# Mutating a minibinder against a DUF86 domain-containing protein

The target was a DUF86 domain-containing protein from Alphaproteobacteria.

Target sequence: MSSSFPRARFADIIDNAEAIEFYLRGIDRAAFARDRMRKDAVERCLERISEAARRIGPLAAELFPDVDWSAVRGFGNIARHEYERVSADVIWRIATLELPPVTDAARRALSLLPDDPT

Starting binder sequence: DFTAEELREELEELLEAFNEFEDDEDYEEVVADDDDDDDVEAFRDYKEYVEYVLESLNSEPKSSEQLRVYTILYRYSKRILERYRERLRRYRRR

Folding the sequences together gives this model.
């Protein structure tokens, strides 16, 4: 089956966003900035979210035009190229401020789209 | 905006158009290597998706919001087919 079917890709976005929420539970930005392992885990989830958005393609913007999908496709590149404390602040802002509306759109997609072919 | 009945008719016509394209003698030449390109909406994937959207539409009533989404899926899939039709025309002009 093709990996381009949209419902499964929106589910991938949700799964990785929920993993990020779990990794950030109970910590603040300062603790996050000091925790390289947690930063690496969040970065990997952002890369997977970006890849899922790429595979959905232009359809994402057709379905949810209020979300900046070009920015979403860029999350992984931003996370991958940063290794300093400045990058931890950027990753924190993406994960806590920019990502939630994307997750909300993906949840709506799951409720509105037909099931993907098997 | 389509009613459910109108959308079903449009999806049925679209599926027929996919089938007609797939029966073309140049079909394989036009779709070659698309399945290996993650950035390309492959013909076979979208034909299968149209079949599944139609089956879903026929199996149970849909809300107005679901019908709006299904209409977007129809229009998007139709643009995919139109892209392949243009590729076929370019192939034949050589």
């Amino acid at each position: 089956m093709s990996s381009s079917f949209p419902r499964a890709r929106f589910a991938d976005i949700i799964d990785n966003a929920e993993a990020i929420e779990f990794y950030l539970r109970g910590i603040d930005r300062a603790a996050f900035a000091r925790d390289r392992m947690r930063k690496d885990a969040v970065e990997r989830c952002l890369e997977r979210i970006s890849e899922a958005a790429r595979r959905i393609g232009p359809l994402a913007a057709e379905l949810f035009p209020d979300v900046d999908w070009s920015a979403v496709r860029g999350f992984g590149n931003i996370a991958r190229h940063e290794y300093e404390r400045v990058s931890a602040d950027v990753i924190w802002r993406i994960a806590t401020l920019e990502l939630p509306p994307v997750t909300d759109a993906a949840r709506r997609a799951l409720s509105l789209l037909p099931d993907d072919p098997t | 905006d389509f009613t459910a009945e109108e959308l079903r008719e449009e999806l049925e016509e679209l599926l027929e158009a996919f089938n007609e394209f797939e029966d073309d003698e140049d079909y394989e030449e036009v779709v070659a290597d698309d399945d290996d390109d993650d950035d390309v909406e492959a013909f076979r994937d979208y034909k299968e998706y149209v079949e599944y959207v139609l089956e879903s539409l026929n199996s149970e009533p849909k809300s107005s919001e679901q019908l709006r989404v299904y209409t977007i899926l129809y229009r998007y899939s139709k643009r995919i087919l139109e892209r392949y039709r243009e590729r076929l025309r370019r192939y034949r002009r050589r």

All structures and binding outcomes here were predicted by computation, and none was measured in an assay.

## Design 1: Y46E+E65K+Q66W

Within the binder, Y46E+E65K+Q66W sharply decreased predicted affinity relative to the starting design, our first reference. Binder Y46 had grazed target L59, E65 and Q66 had rested against target L112, and E65 had formed a salt bridge with target R108. The variant could not be placed reliably. Lysine facing arginine may have been repulsive, but any of the mutations could have contributed.

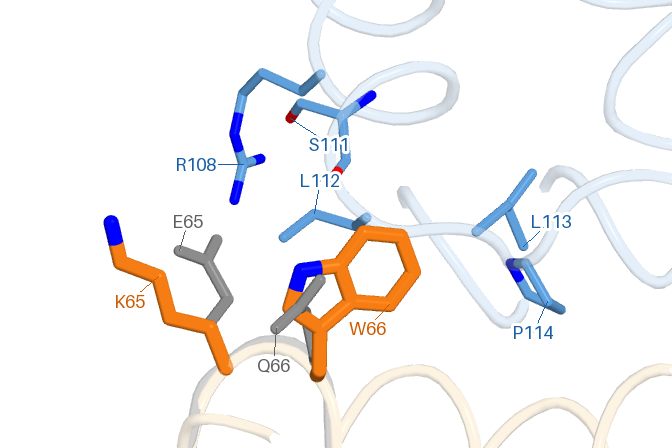
E65K and Q66W laid onto the earlier pose near target R108 and L112, with old side chains gray, new ones orange and target residues blue. Each close-up shows one of several predicted models, with close polar atoms joined by dashes; a bond that most other predictions lack is treated as absent in the text.

## Design 2: E65L+I72Y

Set against the reference, E65L+I72Y showed far inferior predicted binding, with no trustworthy pose. Leucine could not preserve the salt bridge to target R108. Binder I72 had nestled against target E62 and L63, where a longer, rigid tyrosine may not have fitted.

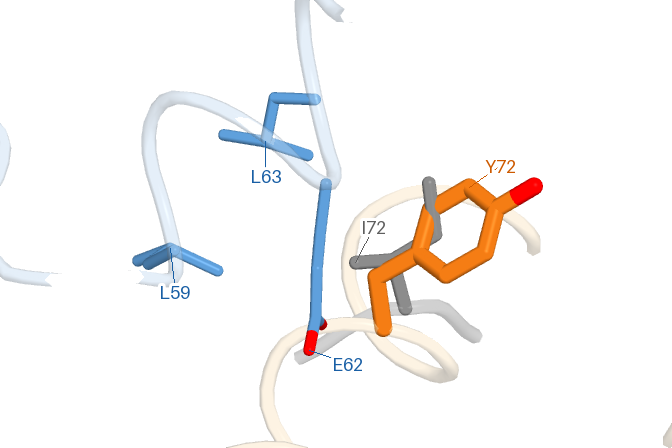
I72Y beside target L59, E62 and L63.

## Design 3: Y52F+E65M+L73V

Our calculations indicated that Y52F+E65M+L73V strongly disfavored complex formation. Binder F52 kept tyrosine's contacts with target D115, D116 and P117 and added F5 and P114. However, M65 lost the salt bridge and only brushed target L112, and binder E48 left target P117. Binder L73 had lain against target L59, L113 and P114, whereas the shorter valine scarcely reached L113, probably leaving this hydrophobic patch underfilled.

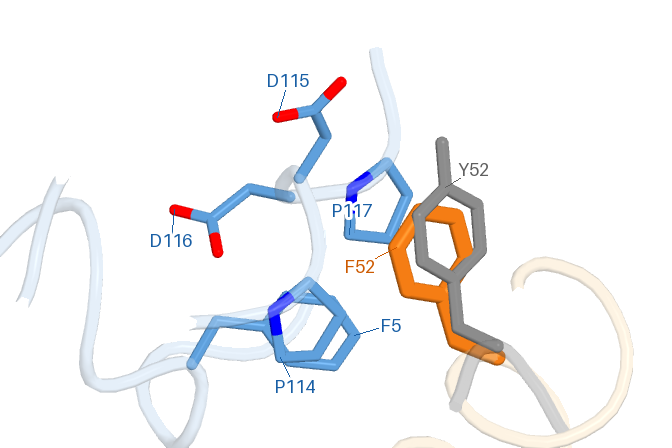
Y52F with target F5 and P114 through P117.

## Design 4: Y52S+Y70F

Against the target, Y52S+Y70F was predicted to perform better than the reference, and it became the new reference. Binder S52 retained target P117 but gave up D115 and D116. F70, a tyrosine minus its hydroxyl, stayed against target P114, while binder V69 lost target L63. Removing a bulky ring from beside the aspartates may have helped, although the two mutations were never separated.

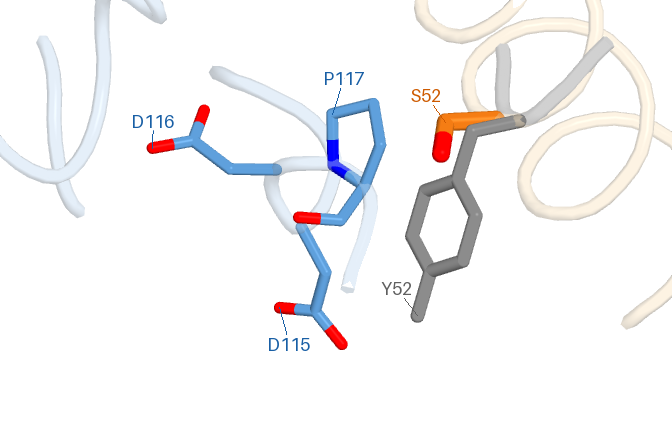
Y52S near target D115, D116 and P117.

## Design 5: E48N+F70M+R79E

The E48N+F70M+R79E change greatly decreased predicted affinity. Binder N48 and M70 still met target P117 and P114, respectively, although binder Y49 lost a contact with P114. The clearest chemical change was at binder position 79: arginine had formed a salt bridge with target E62, whereas glutamate, sharing that residue's charge, found no stable partner.

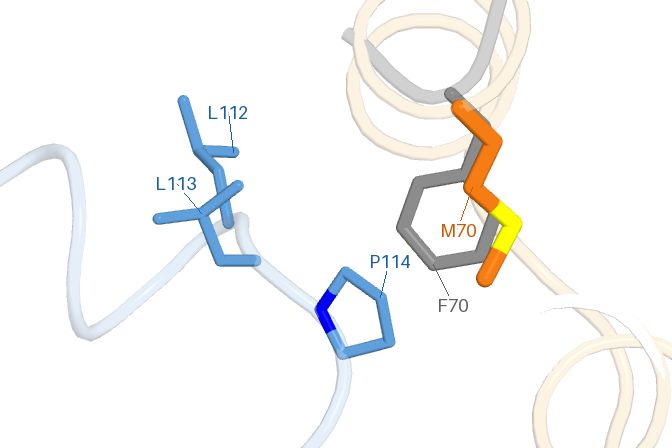
F70M near target L112, L113 and P114.

## Design 6: S52F+V53Y+Q66F

Compared with the reference, the predicted binding of S52F+V53Y+Q66F was far inferior. Binder S52 had touched target P117, V53 had skimmed P114, and Q66 had leaned on L112. Three new aromatic rings may have crowded this stretch of the target, but without a dependable pose that remained conjecture.

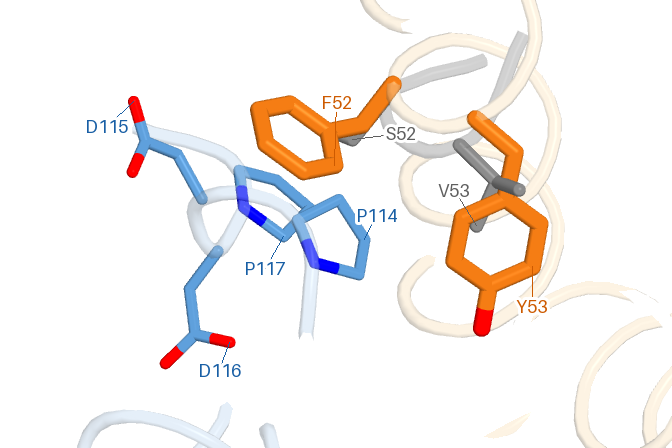
S52F and V53Y laid onto the earlier pose beside target P114 through P117.

## Design 7: Y49D+V69A+L73V

By our calculations, Y49D+V69A+L73V strongly disfavored the complex. Binder Y49 had spanned target F5, P6, P114 and P117; aspartate kept only P6 and gained a salt bridge with target R9. Binder A69 still met target L112, but V73 made only glancing contact with L59 and L113. Neighboring contacts also rearranged. The new ion pair apparently could not repay the loss of so much nonpolar packing.

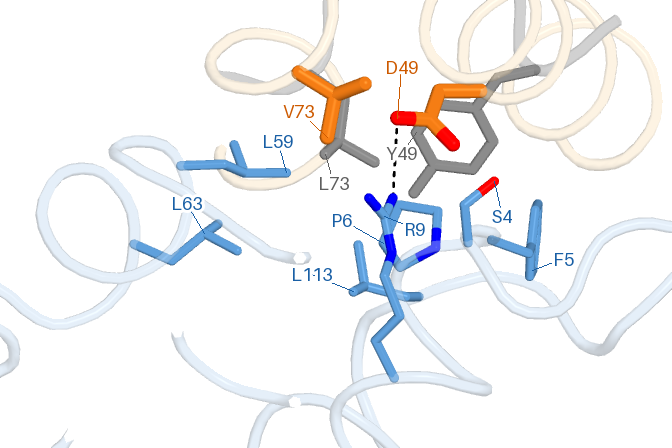
Y49D and L73V with target F5, P6, R9, L59 and L113.

## Design 8: D45E+V69E

In the prediction, D45E+V69E performed much worse than the reference and yielded no credible pose. Binder D45 had sat against target F5, and V69 against target L112. D45E merely lengthened an acidic side chain, whereas V69E put a charge against a leucine. The cost of stripping water from that charge made V69E the likelier cause.

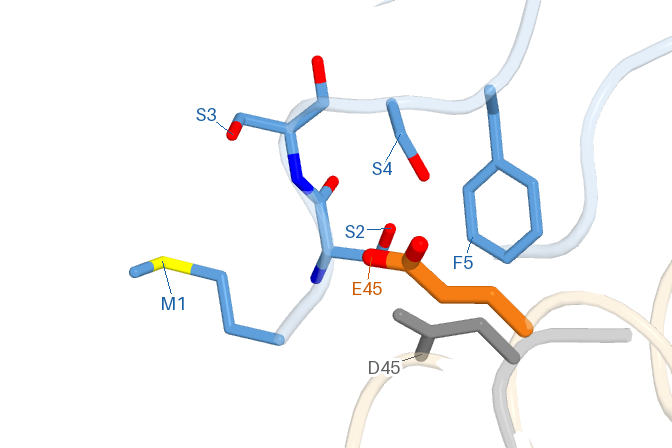
D45E laid onto the earlier pose near target M1 through F5.

## Design 9: D45T+V53F

Within the binder, D45T+V53F decreased predicted affinity. Binder T45 kept the contact with target F5, and F53 pressed against target P114, which valine had only skimmed. Aromatic rings often pair well with proline, so these contacts did not explain the decline.

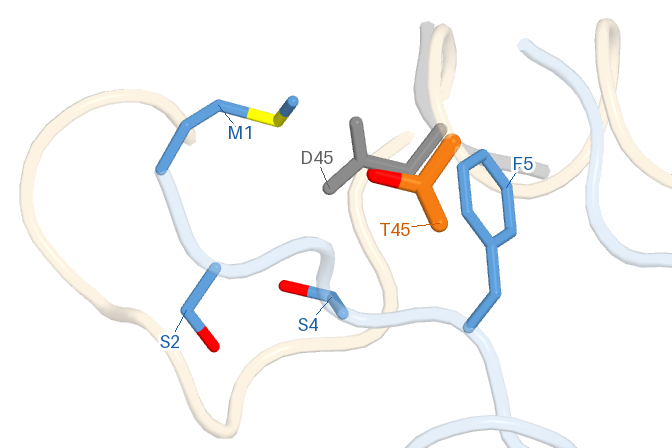
D45T near target S4 and F5.

## Design 10: D39Y+Y76I+R79K

Set against the reference, D39Y+Y76I+R79K was far inferior in predicted binding. Binder position 39, in a loop, made no lasting target contact before or after. Binder Y76 had covered target P58, L59 and E62, but isoleucine reached only L59. K79 lost the E62 salt bridge despite its positive charge, perhaps lacking arginine's reach and hydrogen-bonding geometry. Binder Y49, Q66 and I72 also lost contacts, while V69 regained target L63.

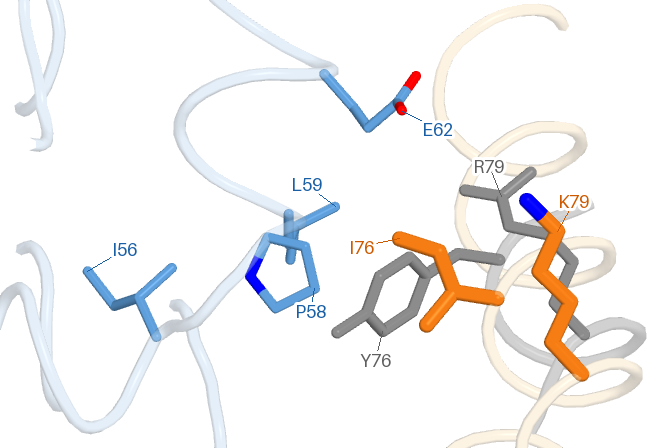
Y76I and R79K beside target P58, L59 and E62.

## Design 11: Q66F+V69I+R79A

Our calculations indicated that Q66F+V69I+R79A strongly disfavored complex formation. Binder F66 left target L112, I69 traded L112 for L63, and A79 could not pair with target E62. The whole binder shifted, bringing its Y46 onto target F5 while S52 lost target P117 and Y76 lost P58. The original side chains may together have held helix 4 in register.

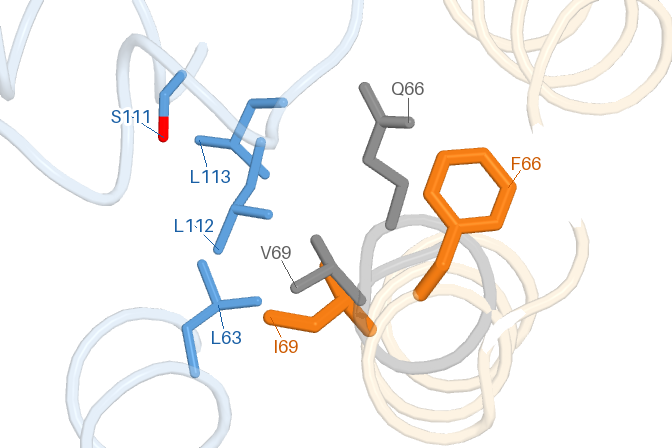
V69I and Q66F near target L63 and L112.

## Design 12: E48W+S56Y+F70M

Against the target, E48W+S56Y+F70M was predicted to perform much worse than the reference. Binder W48 kept target P117 and added F5, and Y56 met target P114 as serine had. Binder M70, however, lost P114. Since methionine had kept that contact in design 5, the bulky new tyrosine may have displaced it here.

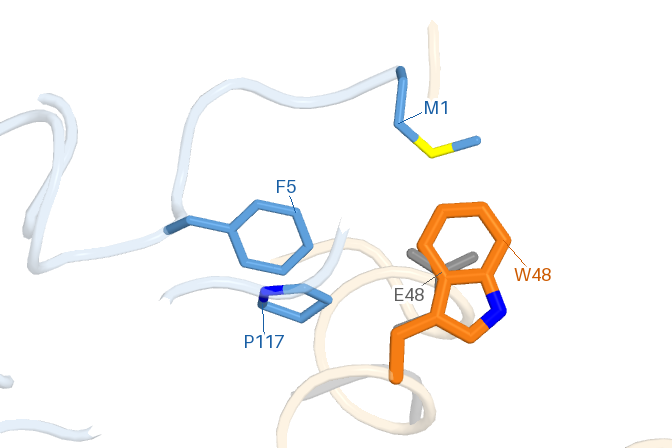
E48W with target M1, F5 and P117.

## Design 13: Y46H+E51N+R93A

The Y46H+E51N+R93A change increased predicted affinity, and this design became the reference. Binder H46 gave up tyrosine's faint contact with target L59, positions 51 and 93 had no stable target contact before or after, and binder Y49 lost target P114. The contacts offered no explanation for the gain; an indirect effect on the binder's helices was possible.

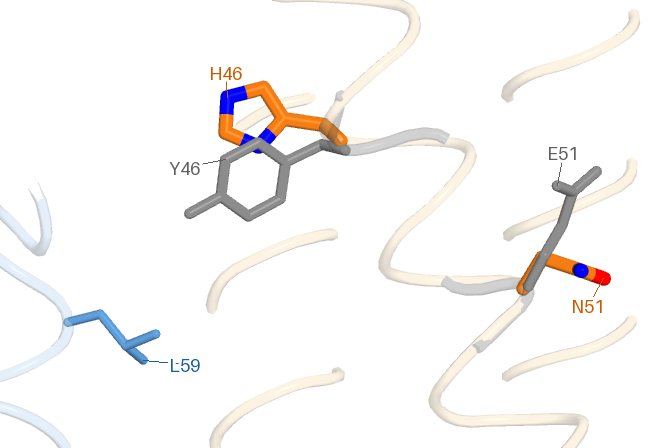
Y46H and E51N, shown with target L59.

## Design 14: D45S+V50A

Compared with the new reference, D45S+V50A showed inferior predicted binding. Binder S45 left target F5 and only brushed S4, and binder Y49 likewise moved from F5 to S4. Position 50 had no lasting target contact in either form. Exchanging an aromatic partner for a small polar one plausibly weakened the packing.

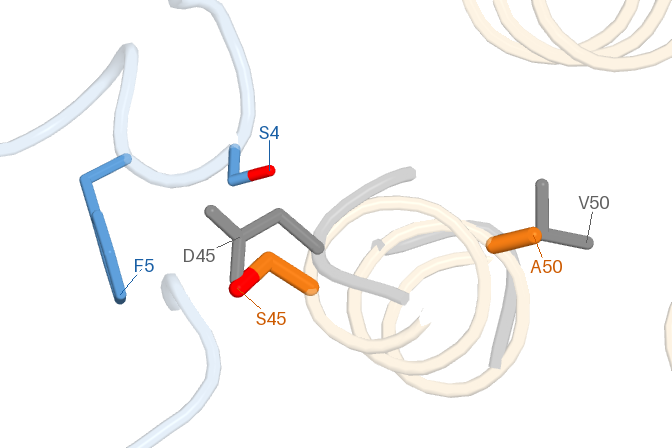
D45S and V50A, shown with target S4 and F5.

## Design 15: E48R+Y49R+E65Q

By our calculations, E48R+Y49R+E65Q strongly disfavored the complex. Binder R48 still met target P117. Binder Y49 had lain across target F5, P6 and P117, but arginine only grazed S3, S4 and P117. Q65 loosened its hold on target L112 and just brushed R108. As in design 7, a charged residue seemed a poor substitute for a ring among phenylalanine and prolines.

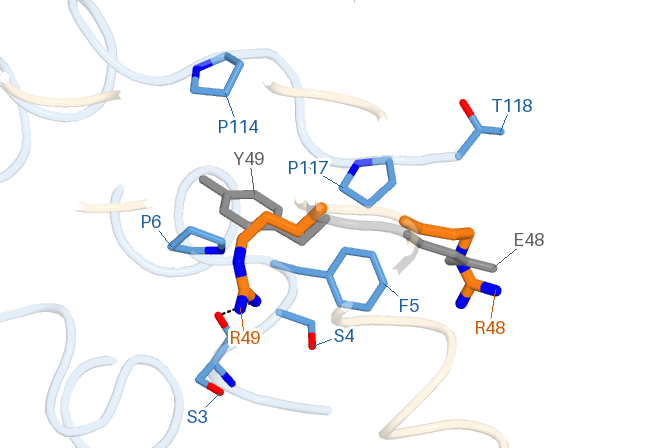
Y49R and E48R near target S3, S4, F5, P6 and P117.

## Design 16: D45S+V53L

In the prediction, D45S+V53L performed worse than the reference. This time binder S45 kept target F5, so losing that contact was not an inevitable result of serine. Binder L53 met target P114 more fully than valine had. As in design 9, the contacts left the decline unexplained.

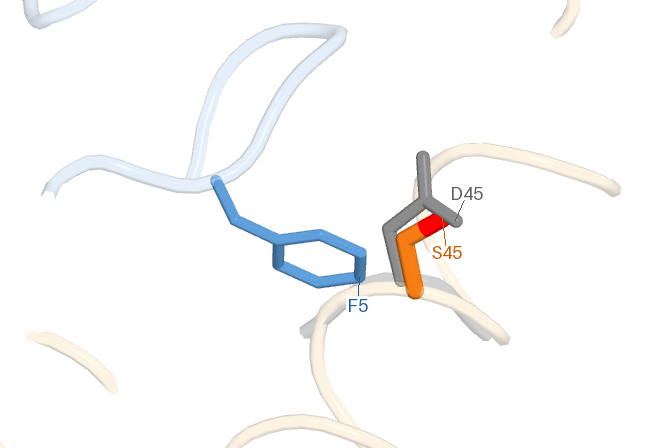
D45S beside target F5.

## Design 17: E48L+S52K

Within the binder, E48L+S52K left predicted affinity essentially unaltered, and the reference was retained. Binder L48 touched target P117 as glutamate had. Binder K52 kept P117 and extended to target D115 and D116, without forming a salt bridge. Both positions seemed tolerant, although opposing effects could have cancelled.

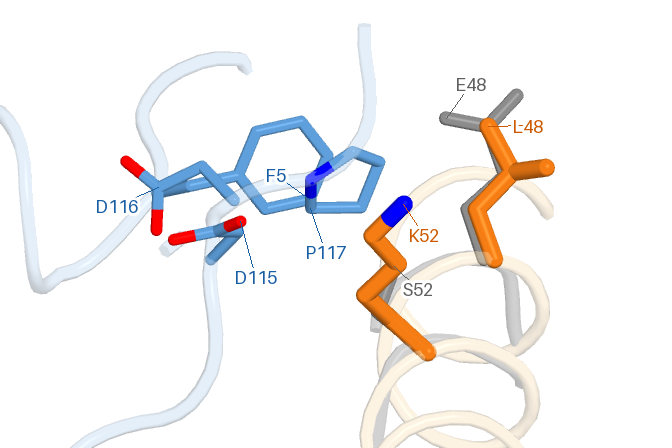
S52K and E48L near target F5, D115, D116 and P117.

## Design 18: V69I+L73H

Set against the reference, V69I+L73H was far inferior in predicted binding and could not be placed reliably. Binder V69 had contacted target L112, and L73 had occupied the patch formed by target L59, L113 and P114. A polar histidine probably suited that patch poorly, though isoleucine, also present in design 11, may have shared the blame.

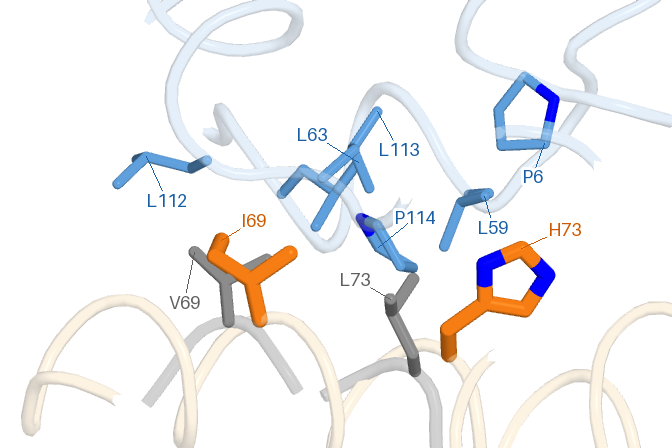
L73H and V69I near target L59, L63, L112, L113 and P114.

## What the predictions favored

The best overall was design 13, which carried Y46H+E51N+Y52S+Y70F+R93A relative to the start. It had better predicted binding than the starting design and a confidently modelled interface.

Final binder sequence: DFTAEELREELEELLEAFNEFEDDEDYEEVVADDDDDDDVEAFRDHKEYVNSVLESLNSEPKSSEQLRVFTILYRYSKRILERYRERLRRYRAR

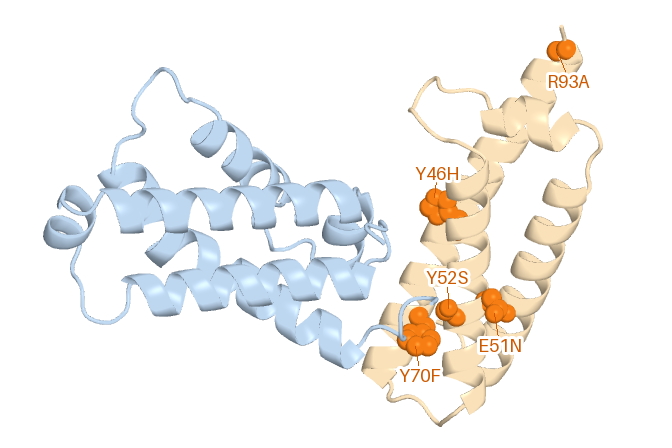
The final complex, with the target pale blue, the binder pale orange and the side chains that differ from the start as orange spheres.

Every design combined mutations, so preferences at individual positions were inferred. On binder helix 4, the predictions favored nonpolar side chains of well-matched size: V69 against target L112, F70 against P114, I72 against E62 and L63, L73 against L59, L113 and P114, and Y76 over P58 and L59. Polar residues flanked them, with binder E65 and Q66 on target L112 and binder R79 paired with target E62. Binder E65 ended without its salt bridge to target R108, yet every design replacing it fared much worse.

On binder helix 3, the predictions favored aromatic Y49 across target F5, P6 and P117, D45 against F5, and small serines at 52 and 56 beside P117 and P114. Binder positions 48 and 52 appeared the most forgiving, accepting leucine and lysine together.

The predictions argued against charge at binder positions 49 and 69, a shorter or polar residue at 73, any tested replacement of R79, and added bulk at 53, 56 or 66. Closer packing or a new salt bridge did not guarantee better predicted binding; this target appeared to favor keeping its hydrophobic patches covered without crowding them.